The target is methylmalonyl-CoA epimerase from Blautia.

Target sequence: MAKIDHAAIRTSSYEDAQKFFEDVFDMHMWREIGEKPERKCWFREGIQLCEVSAINTDAENGYDHISIAVDSVEKTMEKIKAYPVKPINDHWFSLPDGTRIELKLLANWKVND

Starting minibinder: GPLPPLDLNDPLVKRARAIGYRLYQSEDYKSFEDAVDIVARELGVFDDPERKRLVHRGVVAAF

A model of the two together, with the target as the first chain:
């Protein structure tokens, strides 16, 4: 079984983006970590914002990754070996086009929690 | 001044990220700061402010 845990977006306008998602979409932040300019926050609705520095941001903003909750990270990482994907470590890989995917345990899935 | 970029190849950072990921999945911590403290103690740097700061950044990167 697999569920989308969250979609992560890099932004140099971190605080403005937080307010936008809260005000426009009524999203509810449940976690924030790190220190400026490297903060991360998670909304219960499945959005993660990743702060990046404004100084070098033209290529840094946008899609960072999608996190997929699965029954077994190890079994999933074994299954992907049959495909032309690129493992990054024991729980991250990228599609051939560089699209990054993180794996997480379904037991830790927090959307609608 | 601005924070230097985190060196993901630094051995301390790599170890902090590995332990941080384990904690992220297990949720065996009381708060994010507790998770950082657990990692810093495991790596023997809890009482070294400079190295503990690198551990903190590594755990943020792991989460």
């Amino acid at each position: 079984m697999a569920k989308i845990d969250h979609a992560a977006i890099r932004t140099s306008s971190y605080e403005d983006a937080q307010k936008f998602f809260e005000d426009v979409f009524d999203m509810h932040m449940w976690r924030e970590i790190g220190e400026k300019p490297e903060r991360k926050c998670w909304f219960r609705e499945g959005i993660q914002l990743c702060e990046v520095s404004a100084i070098n941001t033209d290529a840094e903003n946008g899609y960072d990754h999608i996190s997929i909750a699965v029954d077994s990270v190890e079994k999933t990482m074994e299954k992907i070996k049959a495909y032309p994907v690129k493992p990054i470590n024991d729980h991250w890989f990228s599609l051939p086009d560089g699209t990054r995917i993180e794996l997480k345990l379904l037991a830790n899935w927090k959307v609608n929690d | 001044g601005p924070l230097p970029p985190l060196d993901l190849n630094d051995p301390l950072v790599k170890r902090a990220r590995a332990i941080g990921y384990r904690l992220y999945q297990s949720e065996d911590y009381k708060s994010f700061e507790d998770a950082v403290d657990i990692v810093a103690r495991e790596l023997g740097v809890f009482d070294d402010p400079e190295r503990k700061r690198l551990v903190h950044r590594g755990v943020v990167a792991a989460f």

The structures and binding outcomes described here are predictions, with no affinity measurements behind them.

The Q25N/A61R mutant left predicted binding essentially unchanged. In the binder's first helix, Q25 had lain against target K104 and hydrogen-bonded to L105 and N108, whereas the shorter asparagine kept only the backbone bond to N108. In the third helix, R61 added a backbone hydrogen bond to target K40. Gains and losses may have cancelled, and the starting design remained the parent sequence.

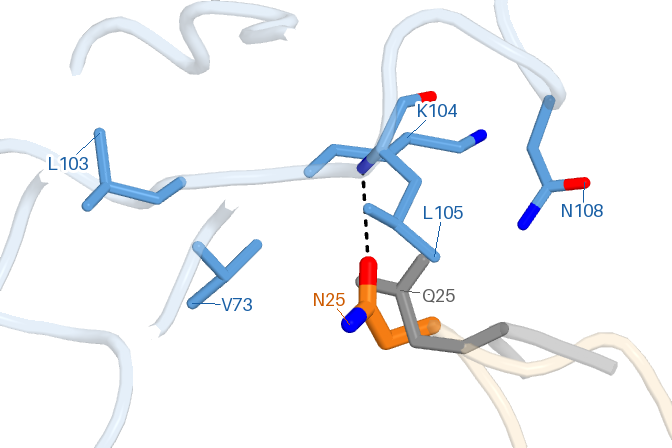
Q25N beside target V73, L103, K104, L105 and N108, with the old side chain in gray, the new one in orange and target residues in blue. Dashes in these pictures mark polar contacts in a single prediction; the text counts only contacts that most of the models share.

With Y24N/Q25L, predicted binding was greatly improved. Binder Y24 had only grazed the target, but N24 hydrogen-bonded to E102 and K104, plausibly because a compact amide can both donate and accept. L25 traded the glutamine's hydrogen bonds for nonpolar contact with target V73, H91 and K104, while binder E27 switched its salt bridge from K110 to K104. The two substitutions could not be credited separately, and both entered the parent sequence.

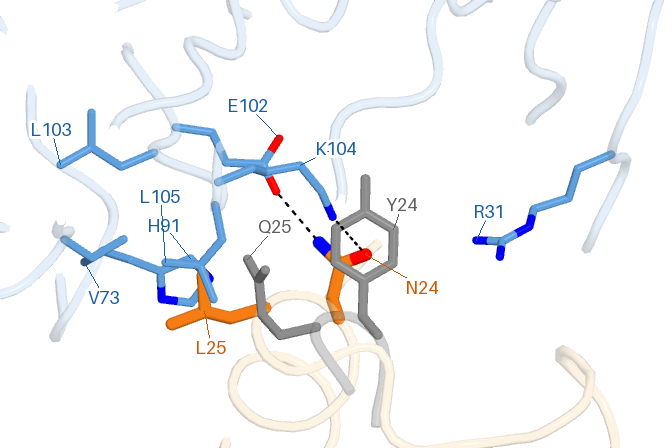
Y24N and Q25L among target R31, V73, H91, E102, L103, K104 and L105.

Y21W/A61W scored below the parent sequence and was dropped. In the first helix, W21 kept the backbone hydrogen bond and side-chain contact with target H91, but leaned on N89 where the tyrosine had met W92. W61 gained a hydrogen bond to target E38, while neighboring binder V60 lost its packing against K40. The bulky indoles may have disturbed more than they added.

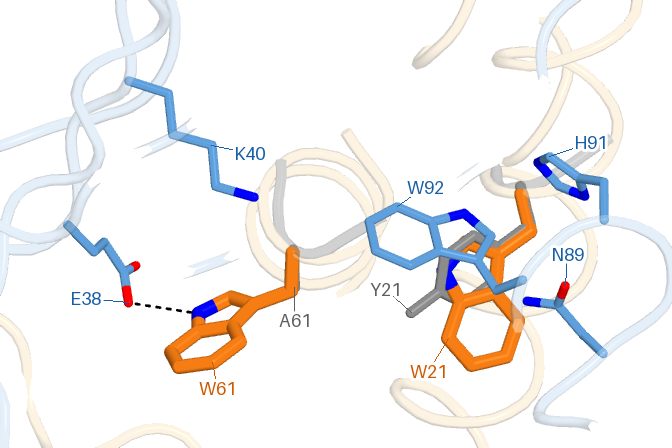
Y21W and A61W with target E38, K40, N89, H91 and W92.

A large predicted loss followed from L25I/R57H. Binder L25 had nestled against target V73, H91 and K104, and R57, in the third helix, had formed a salt bridge with E38. Isoleucine branches closer to the backbone than leucine, and histidine is shorter than arginine and usually neutral, so either could have fitted poorly. The mutant could not be placed reliably on the target and was discarded.

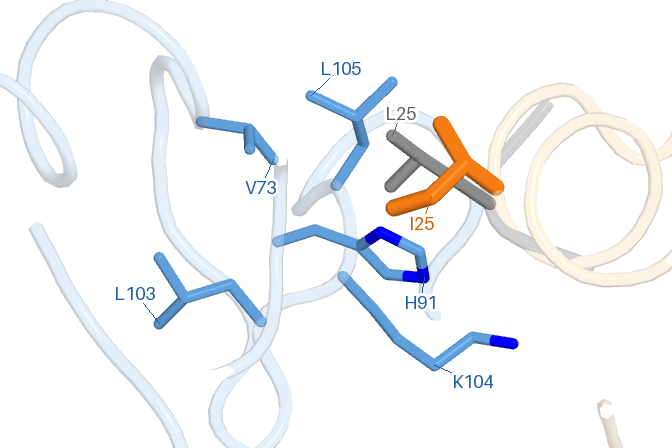
L25I near target V73, H91, L103, K104 and L105.

R53K/H56Y improved predicted binding and became the parent sequence. Both positions lay in the binder's third helix. H56 had merely brushed G34 in a target loop, whereas Y56 rested against it and hydrogen-bonded to its backbone. Glycine leaves the main chain exposed, which may suit a flat ring carrying a hydroxyl. Neither residue at position 53 made a persistent contact in this comparison, making tyrosine the likelier contributor, though it was not tested alone.

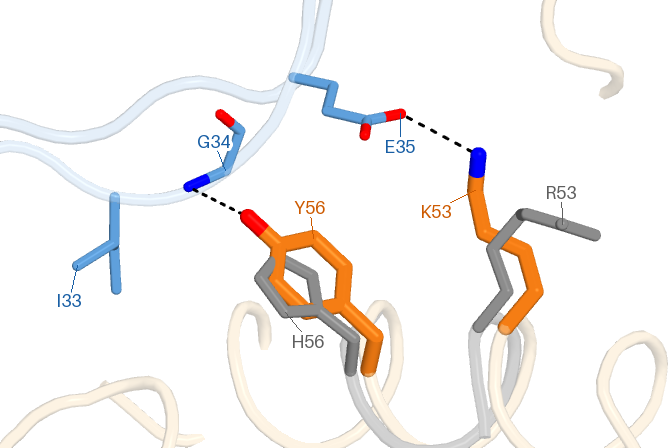
H56Y and R53K beside target I33, G34 and E35.

L25H/F32I was computed to be strongly unfavorable. H25 still met target V73 and H91 but no longer K104. Nearby, binder N24 lost its hydrogen bond to E102 and its backbone bond to K104, and binder Y21 lost its packing against H91, suggesting that the polar ring had unsettled the patch. In the second helix, I32 touched target I33 as phenylalanine had, although its different shape could also have mattered. Neither substitution was kept.

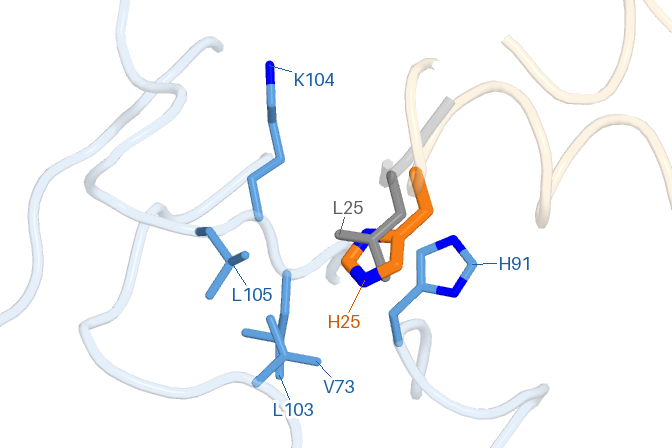
L25H with target V73, H91, L103, K104 and L105.

The Y29F/F32L mutant scored far below the parent sequence and was set aside. Removing the hydroxyl from Y29, in a binder loop, removed its hydrogen bond to target R31 and left only a glancing contact. L32 still met target I33, but binder V60 lost its packing against K40. These modest changes did not clearly account for so large a drop.

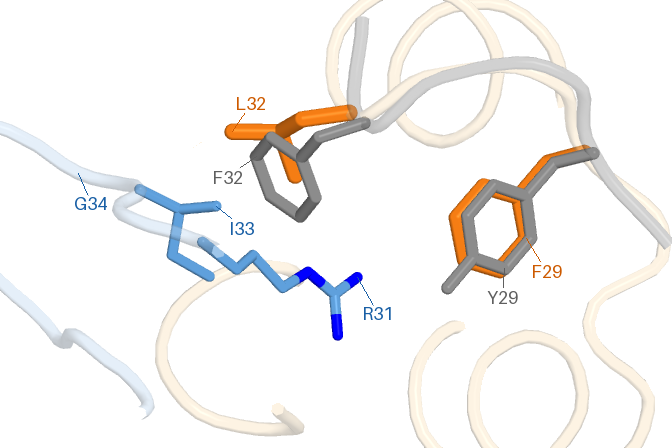
Y29F and F32L near target R31, I33 and G34.

Y56E/R57A/V60F/A61G sharply reduced predicted binding. E56 and A57 made no lasting contact, giving up the interactions with target G34 and E38. F60 retained the valine's contacts with target I33, G34 and K40 and also reached E38, while G61, like alanine, hardly met K40. The larger ring evidently did not make up for the other changes, which also included a helix-weakening glycine, and the parent sequence stood.

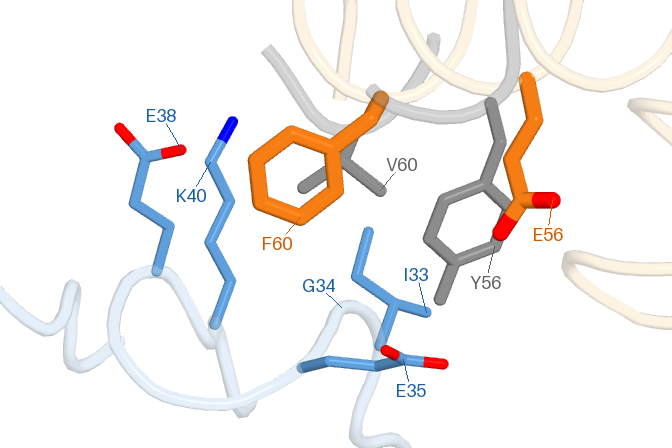
Y56E and V60F with target I33, G34, E35, E38 and K40.

For S26Q/R57K, the result was a large predicted loss, and neither substitution was retained. Position 26, in the binder's first helix, only skimmed target N108 as either serine or glutamine. K57 preserved the positive charge but lost the salt bridge to target E38. This suggested that the reach and forked guanidinium of arginine mattered beyond charge, although a cost from Q26 could not be excluded.

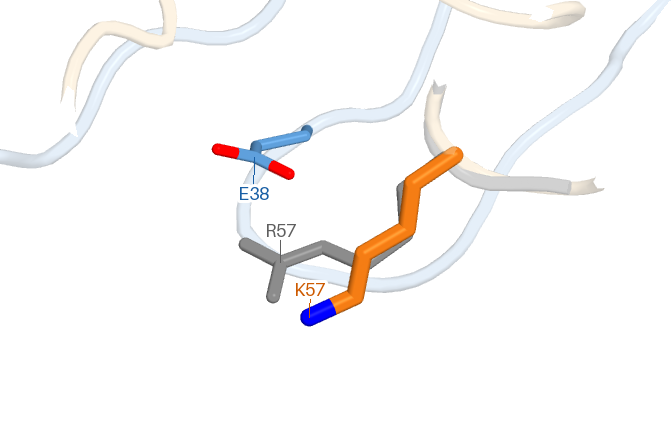
R57K beside target E38.

L3F/N24G/Y56A/R57E was computed to be highly unfavorable and was rejected. In the parent sequence, L3 in the binder's N-terminal loop had touched target P37. The mutant enlarged that residue, removed the side chains that bonded to E102, K104 and G34, and put a negative charge where arginine had paired with E38. No dependable binding arrangement emerged, so the loss could not be traced to any one substitution.

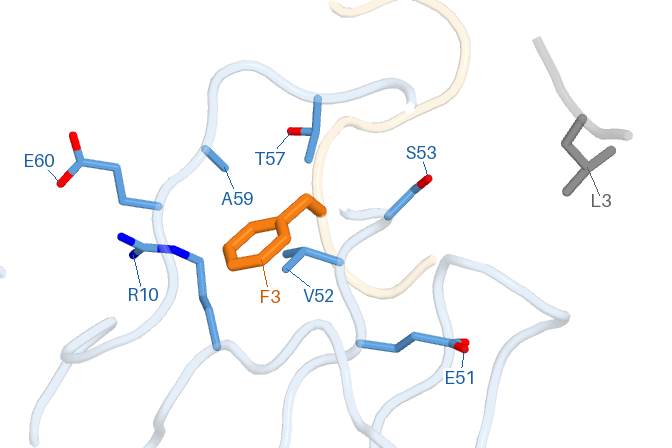
L3F, with the mutant overlaid on the earlier design's pose and target R10, E51, V52, S53, T57, A59 and E60 drawn.

Predicted binding was greatly reduced by L3H/N24K, which was not kept. H3 only grazed the target loop from E35 to P37, where leucine had sat against the proline. K24 formed a salt bridge with target E102 but lost the asparagine's hydrogen bonds to K104. A lysine can complement the glutamate but is a poor partner for another lysine, so a neutral amide may serve this mixed-charge site better.

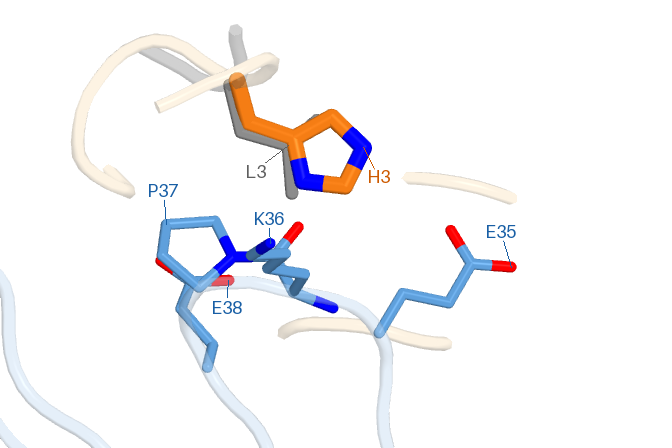
L3H alongside target E35, K36, P37 and E38.

N24S/L25F/E27H/F32L scored far below the parent sequence, which stayed in place. The mutant shortened the residue bonding to target E102 and K104, enlarged the one facing V73 and H91, and removed the loop carboxylate that had paired with K104 and K110. It also replaced the ring lying against target I33. Its position on the target was too uncertain for new contacts to be interpreted.

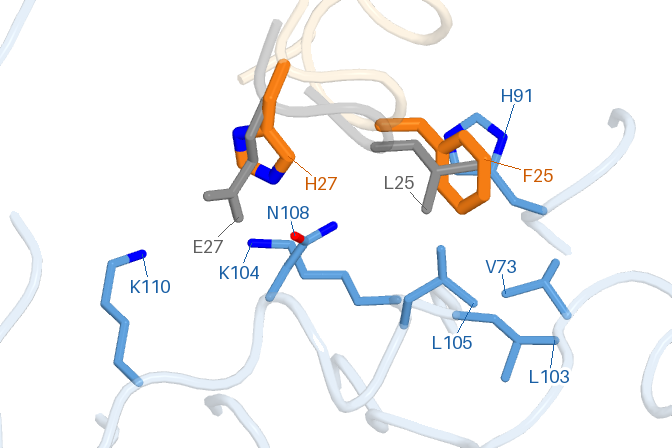
L25F and E27H with target V73, H91, L103, K104, L105, N108 and K110.

N24Y/L25M brought a large predicted loss and was discarded. The restored tyrosine again made only faint contacts, without the hydrogen bonds to target E102 and K104. M25 touched K104 and made a backbone hydrogen bond to N108, but no longer lay against V73 or H91. Binder E27 also lost its salt bridge to K104. The result supported the N24 and L25 pair without separating their contributions.

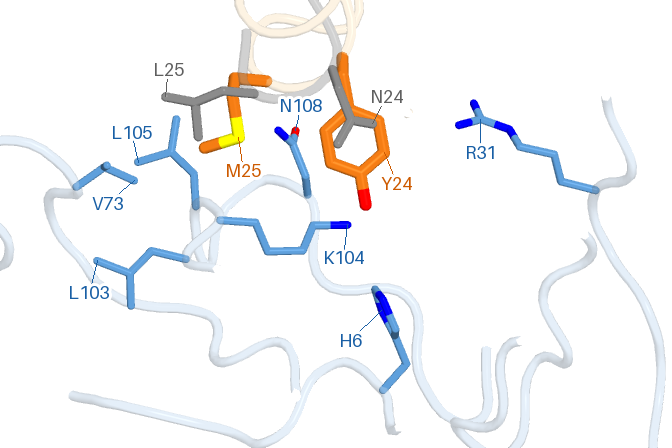
N24Y and L25M among target H6, R31, V73, L103, K104, L105 and N108.

The Y56L/R57H mutant was computed to be strongly unfavorable. L56, with no hydroxyl to offer the backbone of target G34, lay against E35 instead. H57 made only marginal contact with E38, and the salt bridge disappeared. Losing these polar links to the same target loop probably explained the drop, and the parent sequence kept Y56 and R57.

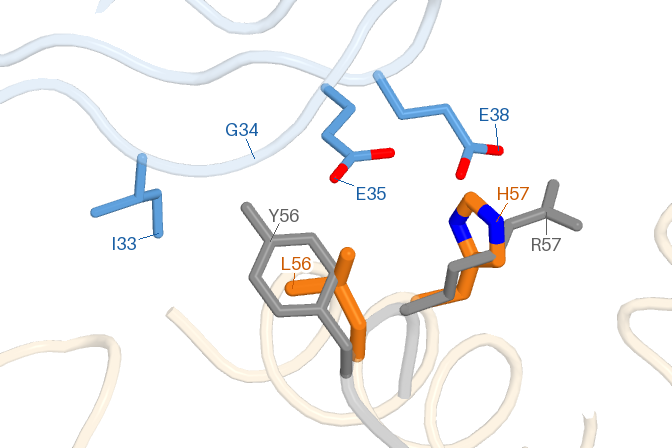
Y56L and R57H near target I33, G34, E35 and E38.

L3M/E27D/K52Y/A61N scored above the parent sequence, and all four substitutions were carried forward. The flexible M3 extended the leucine's contact with target P37 to E38, and N61 gained a backbone hydrogen bond to K40. The shorter D27 kept the salt bridge to K110 but gave up the one to K104, while position 52, in the third helix, stayed clear of the target. With contacts both gained and lost, the source of the predicted improvement was uncertain.

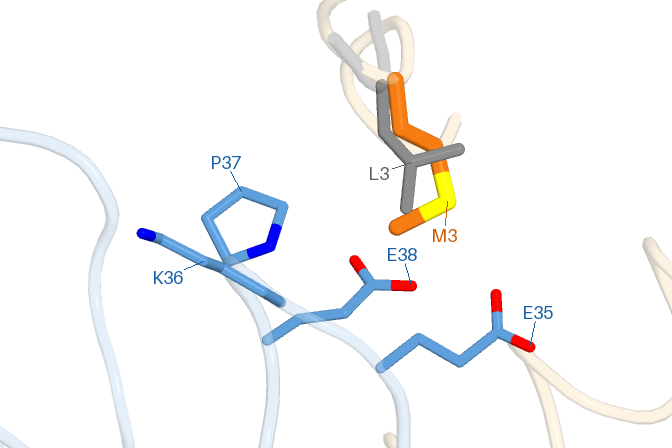
L3M next to target E35, K36, P37 and E38.

With R57N/F63R, predicted binding was severely reduced, and the mutant was dropped. The binder's C-terminal F63 had rested against target R31, I33 and W42. Arginine brought a positive charge to this largely hydrophobic patch beside R31, while N57 could not form a salt bridge with E38. Either change could have been costly, but the complex was not modelled reliably enough to tell.

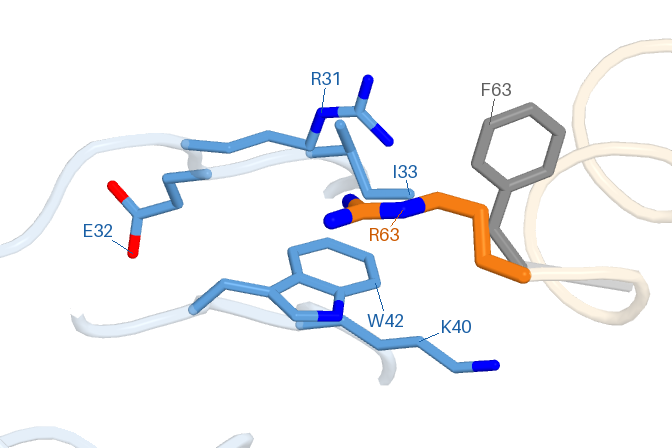
F63R, with the mutant overlaid on the earlier design's pose and target R31, E32, I33, K40 and W42 drawn.

Y29F/G58A produced a predicted gain and became the parent sequence. This time F29 settled against target R31 in place of the tyrosine's hydrogen bond. Position 58 had no persistent target contact, but alanine favors helices more than glycine does and may have steadied the third helix. Y29F had also appeared in the unfavorable Y29F/F32L mutant, which cast suspicion on F32L there, although the parent sequences differed.

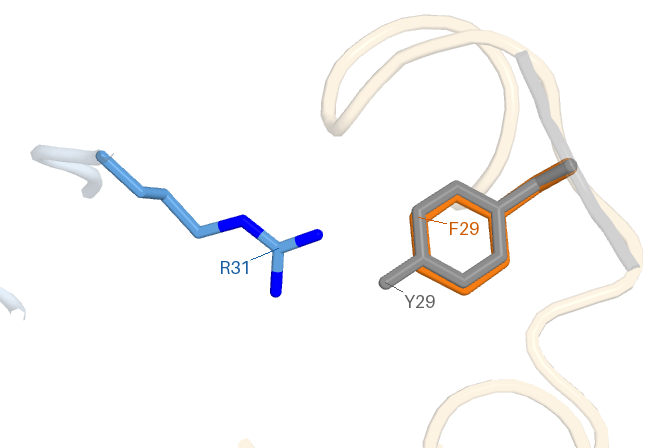
Y29F beside target R31.

R57K/F63E scored far below the parent sequence and was not adopted. Lysine again replaced the arginine that paired with target E38, and glutamate replaced the ring lying against I33 and W42. A carboxylate is poorly suited to such a nonpolar surface, but the mutant had no trustworthy placement from which to confirm that explanation.

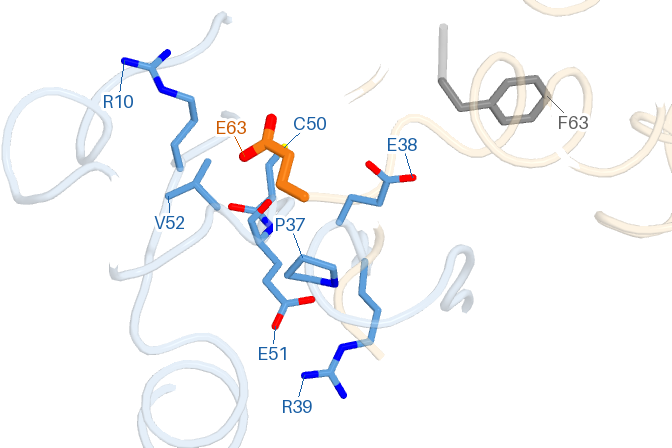
F63E, with the mutant overlaid on the earlier design's pose and target R10, P37, E38, R39, C50, E51 and V52 drawn.

The best design overall carried L3M/Y24N/Q25L/E27D/Y29F/K52Y/R53K/H56Y/G58A/A61N. Its predicted binding was greatly improved over the start, and its interface was modelled with confidence.

Final sequence: GPMPPLDLNDPLVKRARAIGYRLNLSDDFKSFEDAVDIVARELGVFDDPERYKLVYRAVVNAF

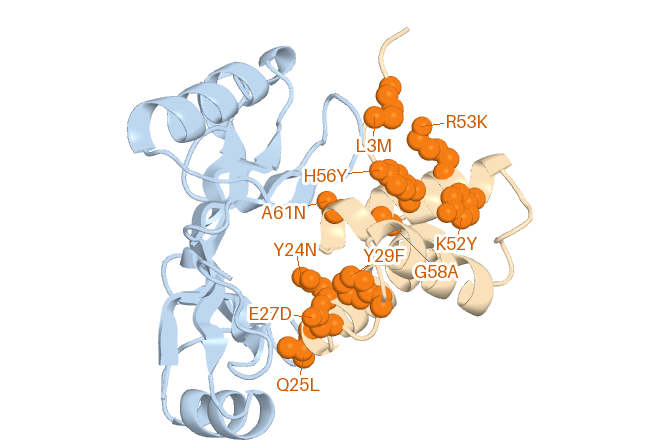
The whole final complex, with the target in pale blue, the binder in pale orange and side chains that differ from the start as orange spheres.

Along the binder's first helix, the predictions favored a compact amide at position 24 to hydrogen-bond with target E102 and K104, and leucine at 25 against H91 and K104. Binder Y21 lay against target H91 and W92, and an acidic residue at 27 paired with K110. Around target R31, I33 and W42, the favored design presented aromatic rings from F29, F32 and F63.

Along the third helix, the predictions favored tyrosine at 56 for the exposed backbone of target G34 and arginine at 57 for E38. Binder V60 supplied a small hydrophobic side chain against target I33, G34 and K40, and the backbones of V60 and N61 bonded to K40. In the final model, binder K53 also paired with target E35, and M3 touched E38.

The changes to avoid, by these predictions, were replacing N24, L25, Y56 or R57, exchanging F32 for an aliphatic residue, and putting a charged side chain at 63. Even the conservative L25I and R57K appeared only in mutants with large predicted losses. Because every mutant combined substitutions, these preferences were inferred from recurring patterns and contacts, and none was established by a single substitution alone.